The target is an SCP-2 family sterol carrier protein from Marinomonas.

Target sequence: MSEAKAVFESMLARFDADEADDMEAVFQFDLDDDSNYHLSINEGKCAMAEGEHDDPTVTLSMDLDTLKDVMSGELDGMAAFMQGKIRADGDIMLATKLTQIFPQ

Starting nanobody, numbered sequentially along the chain: EVQLVESGGGLVRAGGSLRLSCAASLRIPGIIGYILGWFRQDPGKEREFVAAISADGSSTSYPDSVKGRFTISKDNARNAVYLQMNNLKPEDTAVYYCAVRLILRPGGPQEHYWGQGTQVTVSS

Computed backbone of the complex, before any changes:
């Protein structure tokens, strides 16, 4: 199991269906130093898959350490974006909700 | 065109306060989002993140090294961003840069812009 896969599986285990109840979104994670993954959210459910989604709502690019730090609360996502540690394309306002949807 | 012009730097004793200002002009077509902020840099070191504020002013972020002492704010009527620095320490001595990270049209390049910097010197 790749280290990234374990991180995304941990995120899935913490998925907050109530915070995501109205959401229809595909989060594409392009990791600089590991495999890419996408999380599809629909009707309060979240599904994970490895690879590239055909039509993501938002694409987030970062290294794995940045993902871990943001999801653990060690690094604020806005600070990460301002420092260039997270690059975003698409519906960036959805990205600001990641720690609400996937609480630590 | 993006213009960021800092002011308010100077020499201050440890424990003192300074307020930095940044006049910001963001005249680029296709801007769909942005974050404004401050960085600082000692000679020979990498730039260090100091503060960020969302475009509508509702969210701010700081590293632990300045949290509780520094406050970022915006005045949209004046197109200005401020950094209030209280309880200054010699370790805060640096060139302070106003910065913006723009988000352009979907799929467009992300752009990061810097001002020319203003020197802050904190004496013991």
């Amino acid at each position: 199991m790749s280290e990234a896969k374990a991180v995304f599986e941990s995120m899935l285990a913490r998925f907050d269906a109530d915070e995501a109840d109205d959401m229809e979104a595909v989060f594409q994670f392009d990791l600089d130093d590991d495999s890419n993954y996408h999380l599809s959210i629909n009707e309060g459910k979240c599904a994970m898959a490895e690879g590239e989604h055909d039509d993501p709502t938002v694409t987030l690019s970062m290294d794995l350490d940045t993902l871990k730090d943001v999801m653990s609360g060690e690094l604020d996502g806005m600070a990460a974006f301002m420092q260039g540690k997270i690059r975003a394309d698409g519906d960036i306002m959805l990205a600001t909700k990641l720690t609400q949807i996937f609480p630590q | 065109e993006v213009q960021l012009v800092e002011s308010g730097g100077g020499l201050v004793r440890a424990g003192g306060s300074l307020r930095l200002s940044c006049a910001a002009s963001l005249r680029i077509p296709g801007i769909i989002g942005y974050i404004l902020g401050w960085f600082r840099q000692d000679p020979g070191k990498e730039r260090e993140f100091v503060a960020a504020i969302s475009a509508d002013g509702s969210s701010t972020s700081y590293p632990d090294s300045v949290k509780g002492r520094f406050t970022i704010s915006k005045d949209n009527a004046r197109n200005a961003v401020y950094l209030q620095m209280n309880n200054l320490k010699p370790e805060d001595t640096a060139v302070y840069y106003c910065a913006v990270r723009l988000i352009l049209r979907p799929g467009g390049p992300q752009e990061h812009y810097w001002g020319q910097g203003t020197q802050v010197t904190v004496s013991s």

All structures and binding outcomes described here come from computation, and none has been measured experimentally.

The first mutant carries Ile103Leu, in CDR3 of the nanobody, and its predicted binding is unchanged. In the parent, which here is the starting design, Ile103 rests against target Phe81 and Ile92. Leucine slips away from both and only grazes target Ala88 and Gly90. Losing these hydrophobic contacts has no evident cost, which suggests some latitude in the shape of the aliphatic side chain here. The parent is retained.

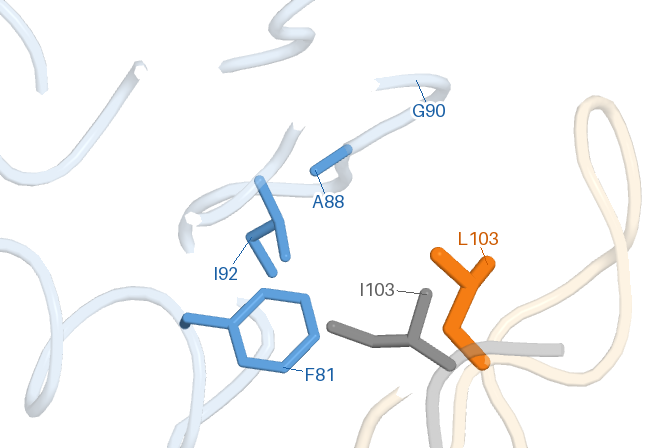
Ile103Leu near target Phe81, Ala88, Gly90 and Ile92, with the old side chain in gray, the new one in orange and target residues in blue. The close-ups each come from a single predicted structure, whose polar contacts are dashed; the text follows the consensus of the predictions, so the two can differ.

With His112Leu, also in CDR3, predicted binding stays about the same. Histidine and leucine each make only glancing contact with target Met82, so the more hydrophobic side chain has little surface to bury. Nanobody Arg101 gains a hydrogen bond to the backbone of target Met82, without a discernible benefit. The substitution is not kept.

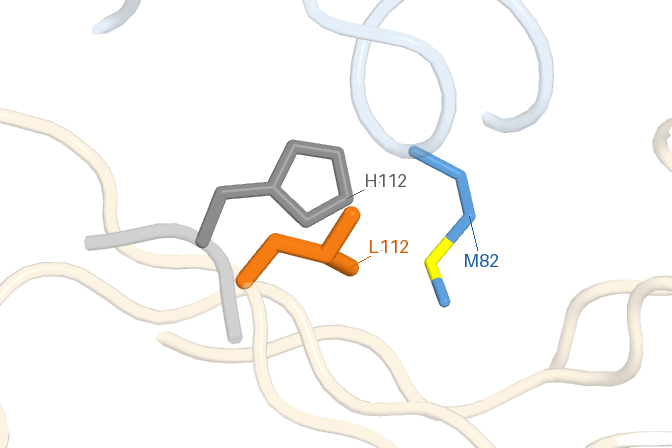
His112Leu beside target Met82.

The CDR3 substitution Arg101Trp gives a much poorer predicted binder. The parent's arginine lies against target Phe81 and forms a hydrogen bond to its backbone, whereas the mutant cannot be placed on the target with confidence. A long, flexible side chain with a polar tip can make both interactions at once. The rigid, bulky indole probably cannot follow the same path, and it also lacks the positive charge. Arg101 stays.

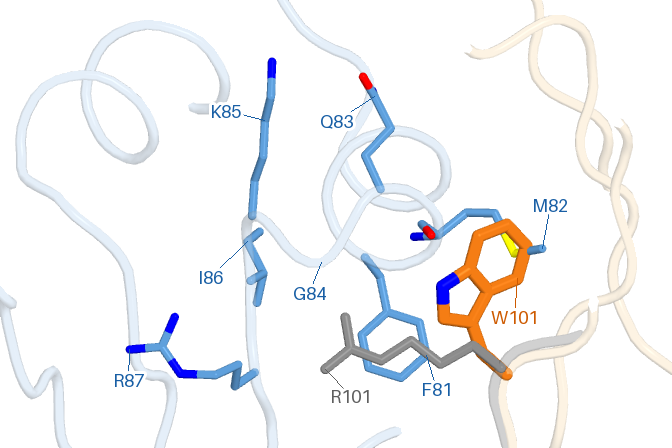
Arg101Trp, laid onto the parent's pose, near target residues Phe81 through Arg87.

The next mutant combines Thr60Ile in CDR2 with Ile103Leu and Gly108His in CDR3, and predicted binding is essentially unchanged. Thr60 only brushes target Met78, and isoleucine makes no lasting contact in its place. Position 108 has no steady partner on the target as either glycine or histidine. Leu103 this time preserves the contacts with target Phe81 and Ile92, while nanobody Gln110 loses its contact with target Arg87. The result is consistent with a conservative exchange at the interface accompanied by two at its margins. None is carried forward.

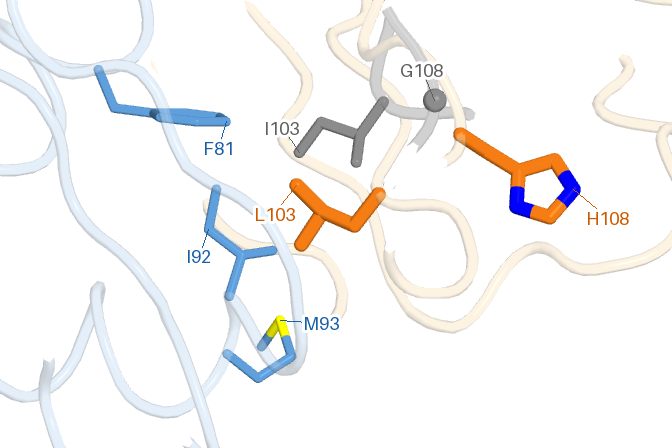
Ile103Leu and Gly108His, shown with target Phe81, Ile92 and Met93.

Gly37Asp, in CDR1, reduces predicted binding sharply. The parent's glycine sits just within reach of target Met82, and with aspartate no reliable complex is predicted. The likely problem is that a carboxylate now occupies a tight space next to a hydrophobic side chain, where it would shed water without finding a compensating partner. The parent is retained.

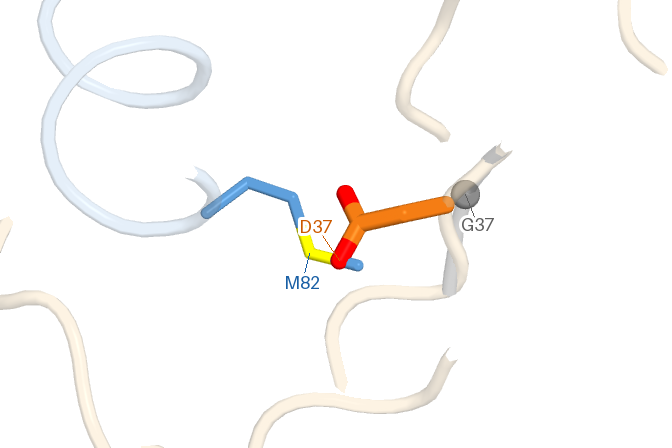
Gly37Asp, laid onto the parent's pose, next to target Met82.

At the same position, Gly37Trp yields a poorer predicted binder, although the drop is smaller than with aspartate. The light contact with target Met82 again gives way to an uncertain binding geometry. Tryptophan is chemically better matched to methionine, but it is very large. Taken together, the two mutants suggest that glycine serves by leaving room for Met82, and it remains in place.

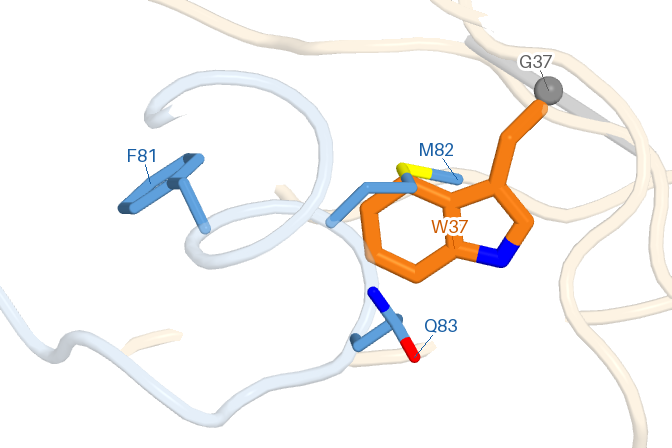
Gly37Trp, laid onto the parent's pose, near target Phe81, Met82 and Gln83.

When the CDR1 substitution Ile35Arg is made, predicted binding is greatly reduced. Ile35 nestles against target Met78, Phe81 and Met82, which form a hydrophobic patch on one helix. The arginine mutant has no dependable placement on the target. Burying a charged guanidinium group among methionines and a phenylalanine is probably too costly, and the substitution is discarded.

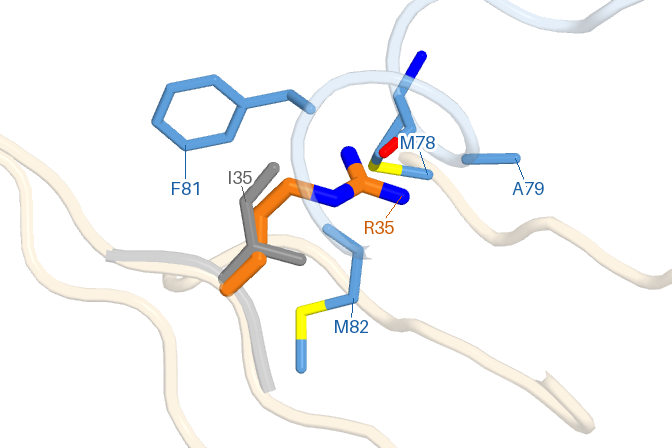
Ile35Arg, laid onto the parent's pose, with target Met78, Ala79, Phe81 and Met82.

The neighboring substitution Leu36Ile leaves predicted binding where it was. Both isomers have only marginal contact with target Met82. Moving the branch point preserves size and hydrophobicity, and apparently alters little that the target encounters. Leu36 is kept.

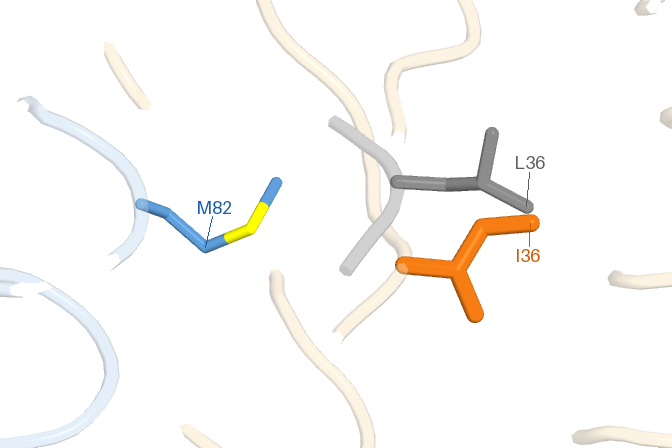
Leu36Ile near target Met82.

The Ile35Met mutant is a better predicted binder. Methionine meets the same target residues as isoleucine, namely Met78, Phe81 and Met82, so new partners do not account for the gain. One plausible reason is that its longer, unbranched side chain adapts more closely to the patch, with a polarizable sulfur that suits aromatic and methionine neighbors. Unlike arginine, it offers this flexibility without a charge. This mutant becomes the parent.

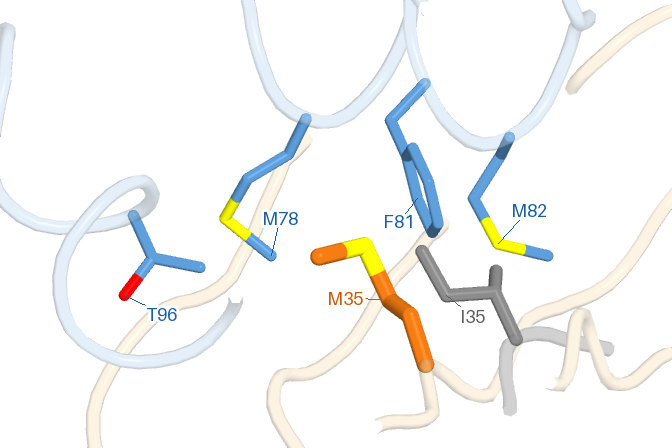
Ile35Met with target Met78, Phe81, Met82 and Thr96.

Combining Met35Ser in CDR1, Ser59Asp in CDR2 and Ile103Lys in CDR3 produces a far poorer predicted binder. In the parent, Met35 covers target Met78, Phe81 and Met82, Ser59 lies against Met78, and Ile103 contacts Phe81, Ala88 and Ile92. No trustworthy arrangement of the complex emerges for the mutant. Serine removes much of the nonpolar surface at position 35, while aspartate and lysine bring charges up to hydrophobic residues. Any of these could be responsible, and their effects cannot be separated. All three are dropped.

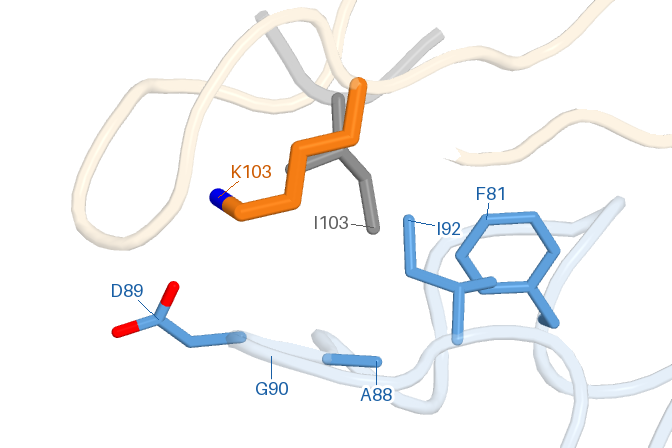
Ile103Lys with target Phe81, Ala88, Asp89, Gly90 and Ile92.

With Gln110Asn, in CDR3, predicted binding is improved. Glutamine leans on target Arg87 and Ala88, in a strand, and forms a hydrogen bond to the Ala88 backbone. Asparagine keeps that bond but gives up the packing, and nanobody His112 loses a hydrogen bond that it makes in this parent to the backbone of target Met82. These losses do not explain an improvement. The shorter amide may reach the strand with less loss of side-chain freedom. Asn110 joins Met35 in the new parent.

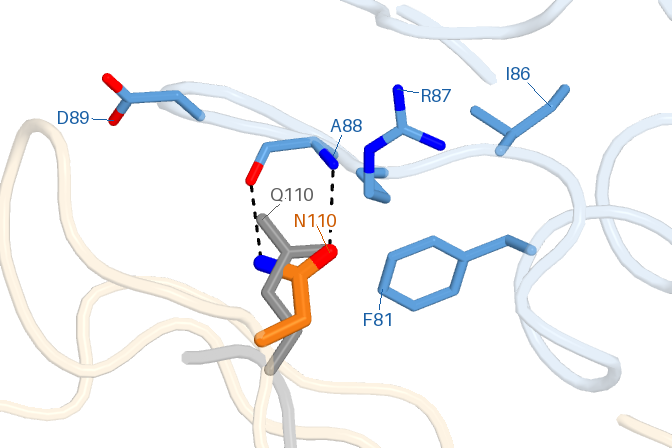
Gln110Asn with target Phe81, Ile86, Arg87, Ala88 and Asp89.

A mutant carrying Ser54Ala in CDR2 together with Ile103Val and His112Thr in CDR3 is a better predicted binder. Alanine keeps the contact that serine makes with target Met93, and removes a hydroxyl from beside this nonpolar residue. Val103 still meets target Phe81 and Ile92, but exchanges Ala88 for Asp89. Thr112 has no persistent contact, whereas histidine grazes target Met82.

Elsewhere, nanobody Ile32 comes to rest against target Gly90 and Asn110 against Phe81, while Arg101 loses a hydrogen bond to the backbone of target Ile86. The smaller side chains may let the loops settle closer to the target, but no single substitution can be credited. All three pass into the new parent.

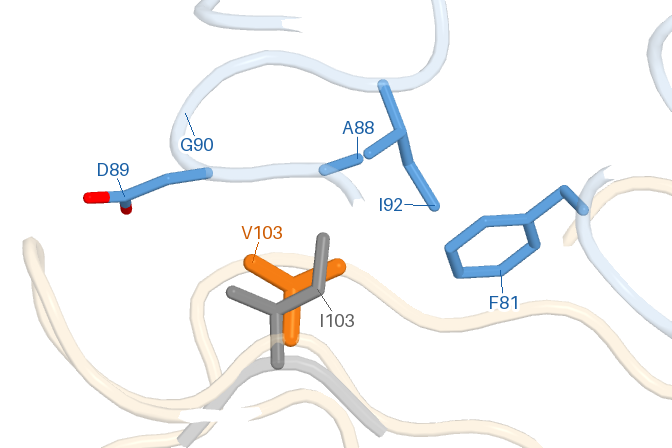
Ile103Val with target Phe81, Ala88, Asp89, Gly90 and Ile92.

Arg101Gln lowers predicted binding by a wide margin. Like arginine in the current parent, glutamine contacts target Phe81 and Met82 and forms a hydrogen bond to the Phe81 backbone. It even adds a bond to the Met82 backbone, so the local contacts do not explain the result. Farther away, nanobody Ile32 separates from target Gly90 and Val103 from Asp89. Arginine may contribute through its reach, or through a positive charge that suits the backbone carbonyls at the end of the target helix. The parent is retained.

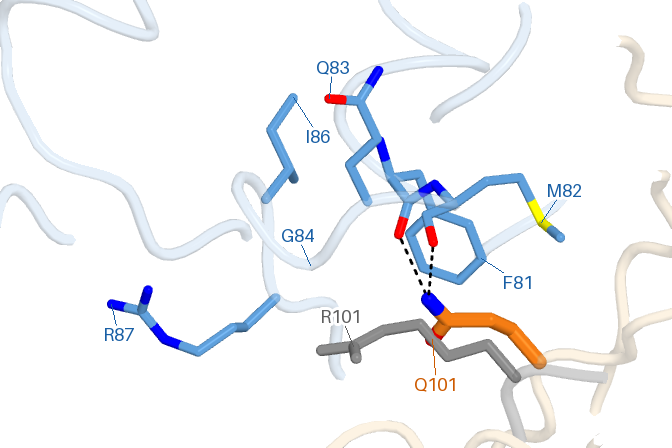
Arg101Gln with target Phe81, Met82, Gln83, Gly84, Ile86 and Arg87.

For Pro106Ala, in CDR3, predicted binding is unchanged. Neither residue engages the target consistently, and the loop appears to tolerate the loss of proline's backbone constraint. Nanobody Arg101 regains its hydrogen bond to the backbone of target Ile86 without evident benefit, which suggests that this bond is dispensable. Pro106 stays.

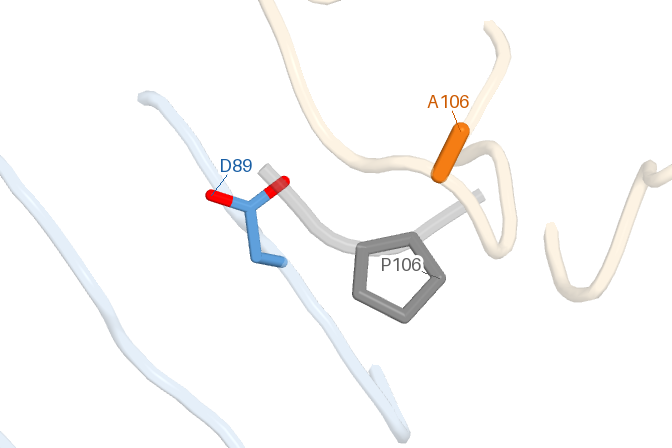
Pro106Ala, shown with target Asp89.

The CDR2 substitutions Ala52Leu, Ile53Trp and Ser61Leu together make a much poorer predicted binder. In the parent, Ala52 lightly touches target Met78 and Met82, and Ile53 skims Met78. Ser61 lies against Met78 and forms a hydrogen bond to target Asp76. The mutant's position on the target is uncertain. All three replacements are larger and may crowd the space around Met78, and leucine at position 61 cannot bond to Asp76. The individual contributions are unresolved, and none of the substitutions is kept.

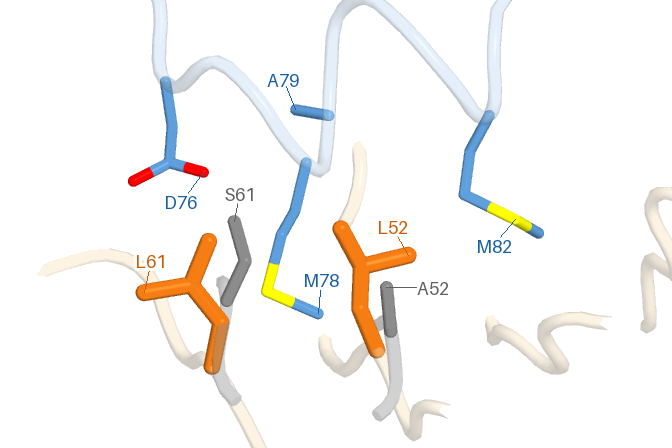
Ser61Leu and Ala52Leu with target Asp76, Met78, Ala79 and Met82.

With Arg101Asn, predicted binding is strongly reduced. The short amide loses arginine's hydrogen bond to the backbone of target Phe81 and makes only faint contact with Phe81 and Met82. The rest of the interface shifts as well. Nanobody Tyr34 picks up target Ile92 and Met93, and Met35 reaches Thr96, but Ile32 leaves Gly90 and framework Phe49 leaves Met82 and Gln83. Tryptophan, glutamine and asparagine thus all fall well short at position 101, which suggests that the site depends on arginine's combination of length, flexibility and charge. Arg101 is retained.

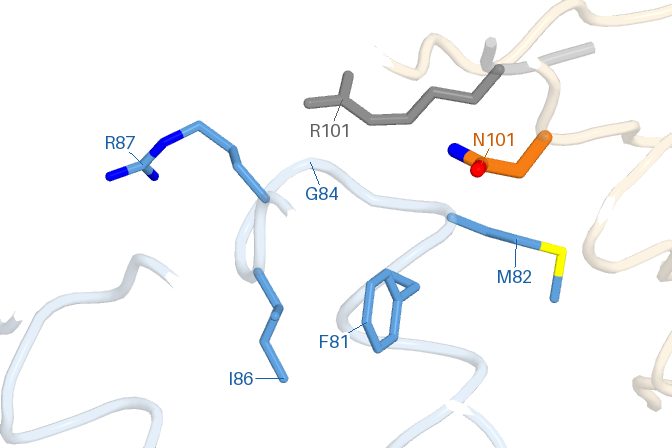
Arg101Asn with target Phe81, Met82, Gly84, Ile86 and Arg87.

The best design overall carries Ile35Met, Ser54Ala, Ile103Val, Gln110Asn and His112Thr. It is a far better predicted binder than the starting nanobody, and its interface is modelled with confidence.

Final sequence: EVQLVESGGGLVRAGGSLRLSCAASLRIPGIIGYMLGWFRQDPGKEREFVAAIAADGSSTSYPDSVKGRFTISKDNARNAVYLQMNNLKPEDTAVYYCAVRLVLRPGGPNETYWGQGTQVTVSS

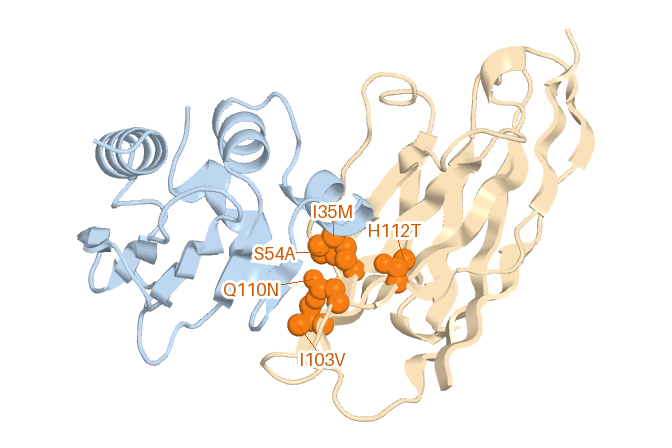
The whole final complex, with the target in pale blue, the nanobody in pale orange and the side chains that differ from the starting design as orange spheres.

For this target, the predictions favor nonpolar coverage of the helical patch formed by Met78, Phe81 and Met82. On the nanobody, methionine is the best residue tried at position 35, and framework Phe39 and Phe49, which were not varied, cover target Met82 and Gln83. An aliphatic residue at position 103 meets target Phe81 and Ile92, while small residues at positions 54 and 59 sit against target Met93 and Met78, respectively. The favored polar contacts run from nanobody Arg101 to the backbone of target Phe81, from the short amide of Asn110 to the backbone of target Ala88, and from Ser61 to target Asp76. Nanobody positions 36, 60, 106, 108 and 112 tolerate the substitutions tried.

The predictions disfavor replacing nanobody Arg101, placing a charge at position 35, and introducing charge or bulk at Gly37. On the weaker evidence of combined mutants, they also argue against charges at nanobody positions 59 and 103 and against enlarging the CDR2 residues around target Met78.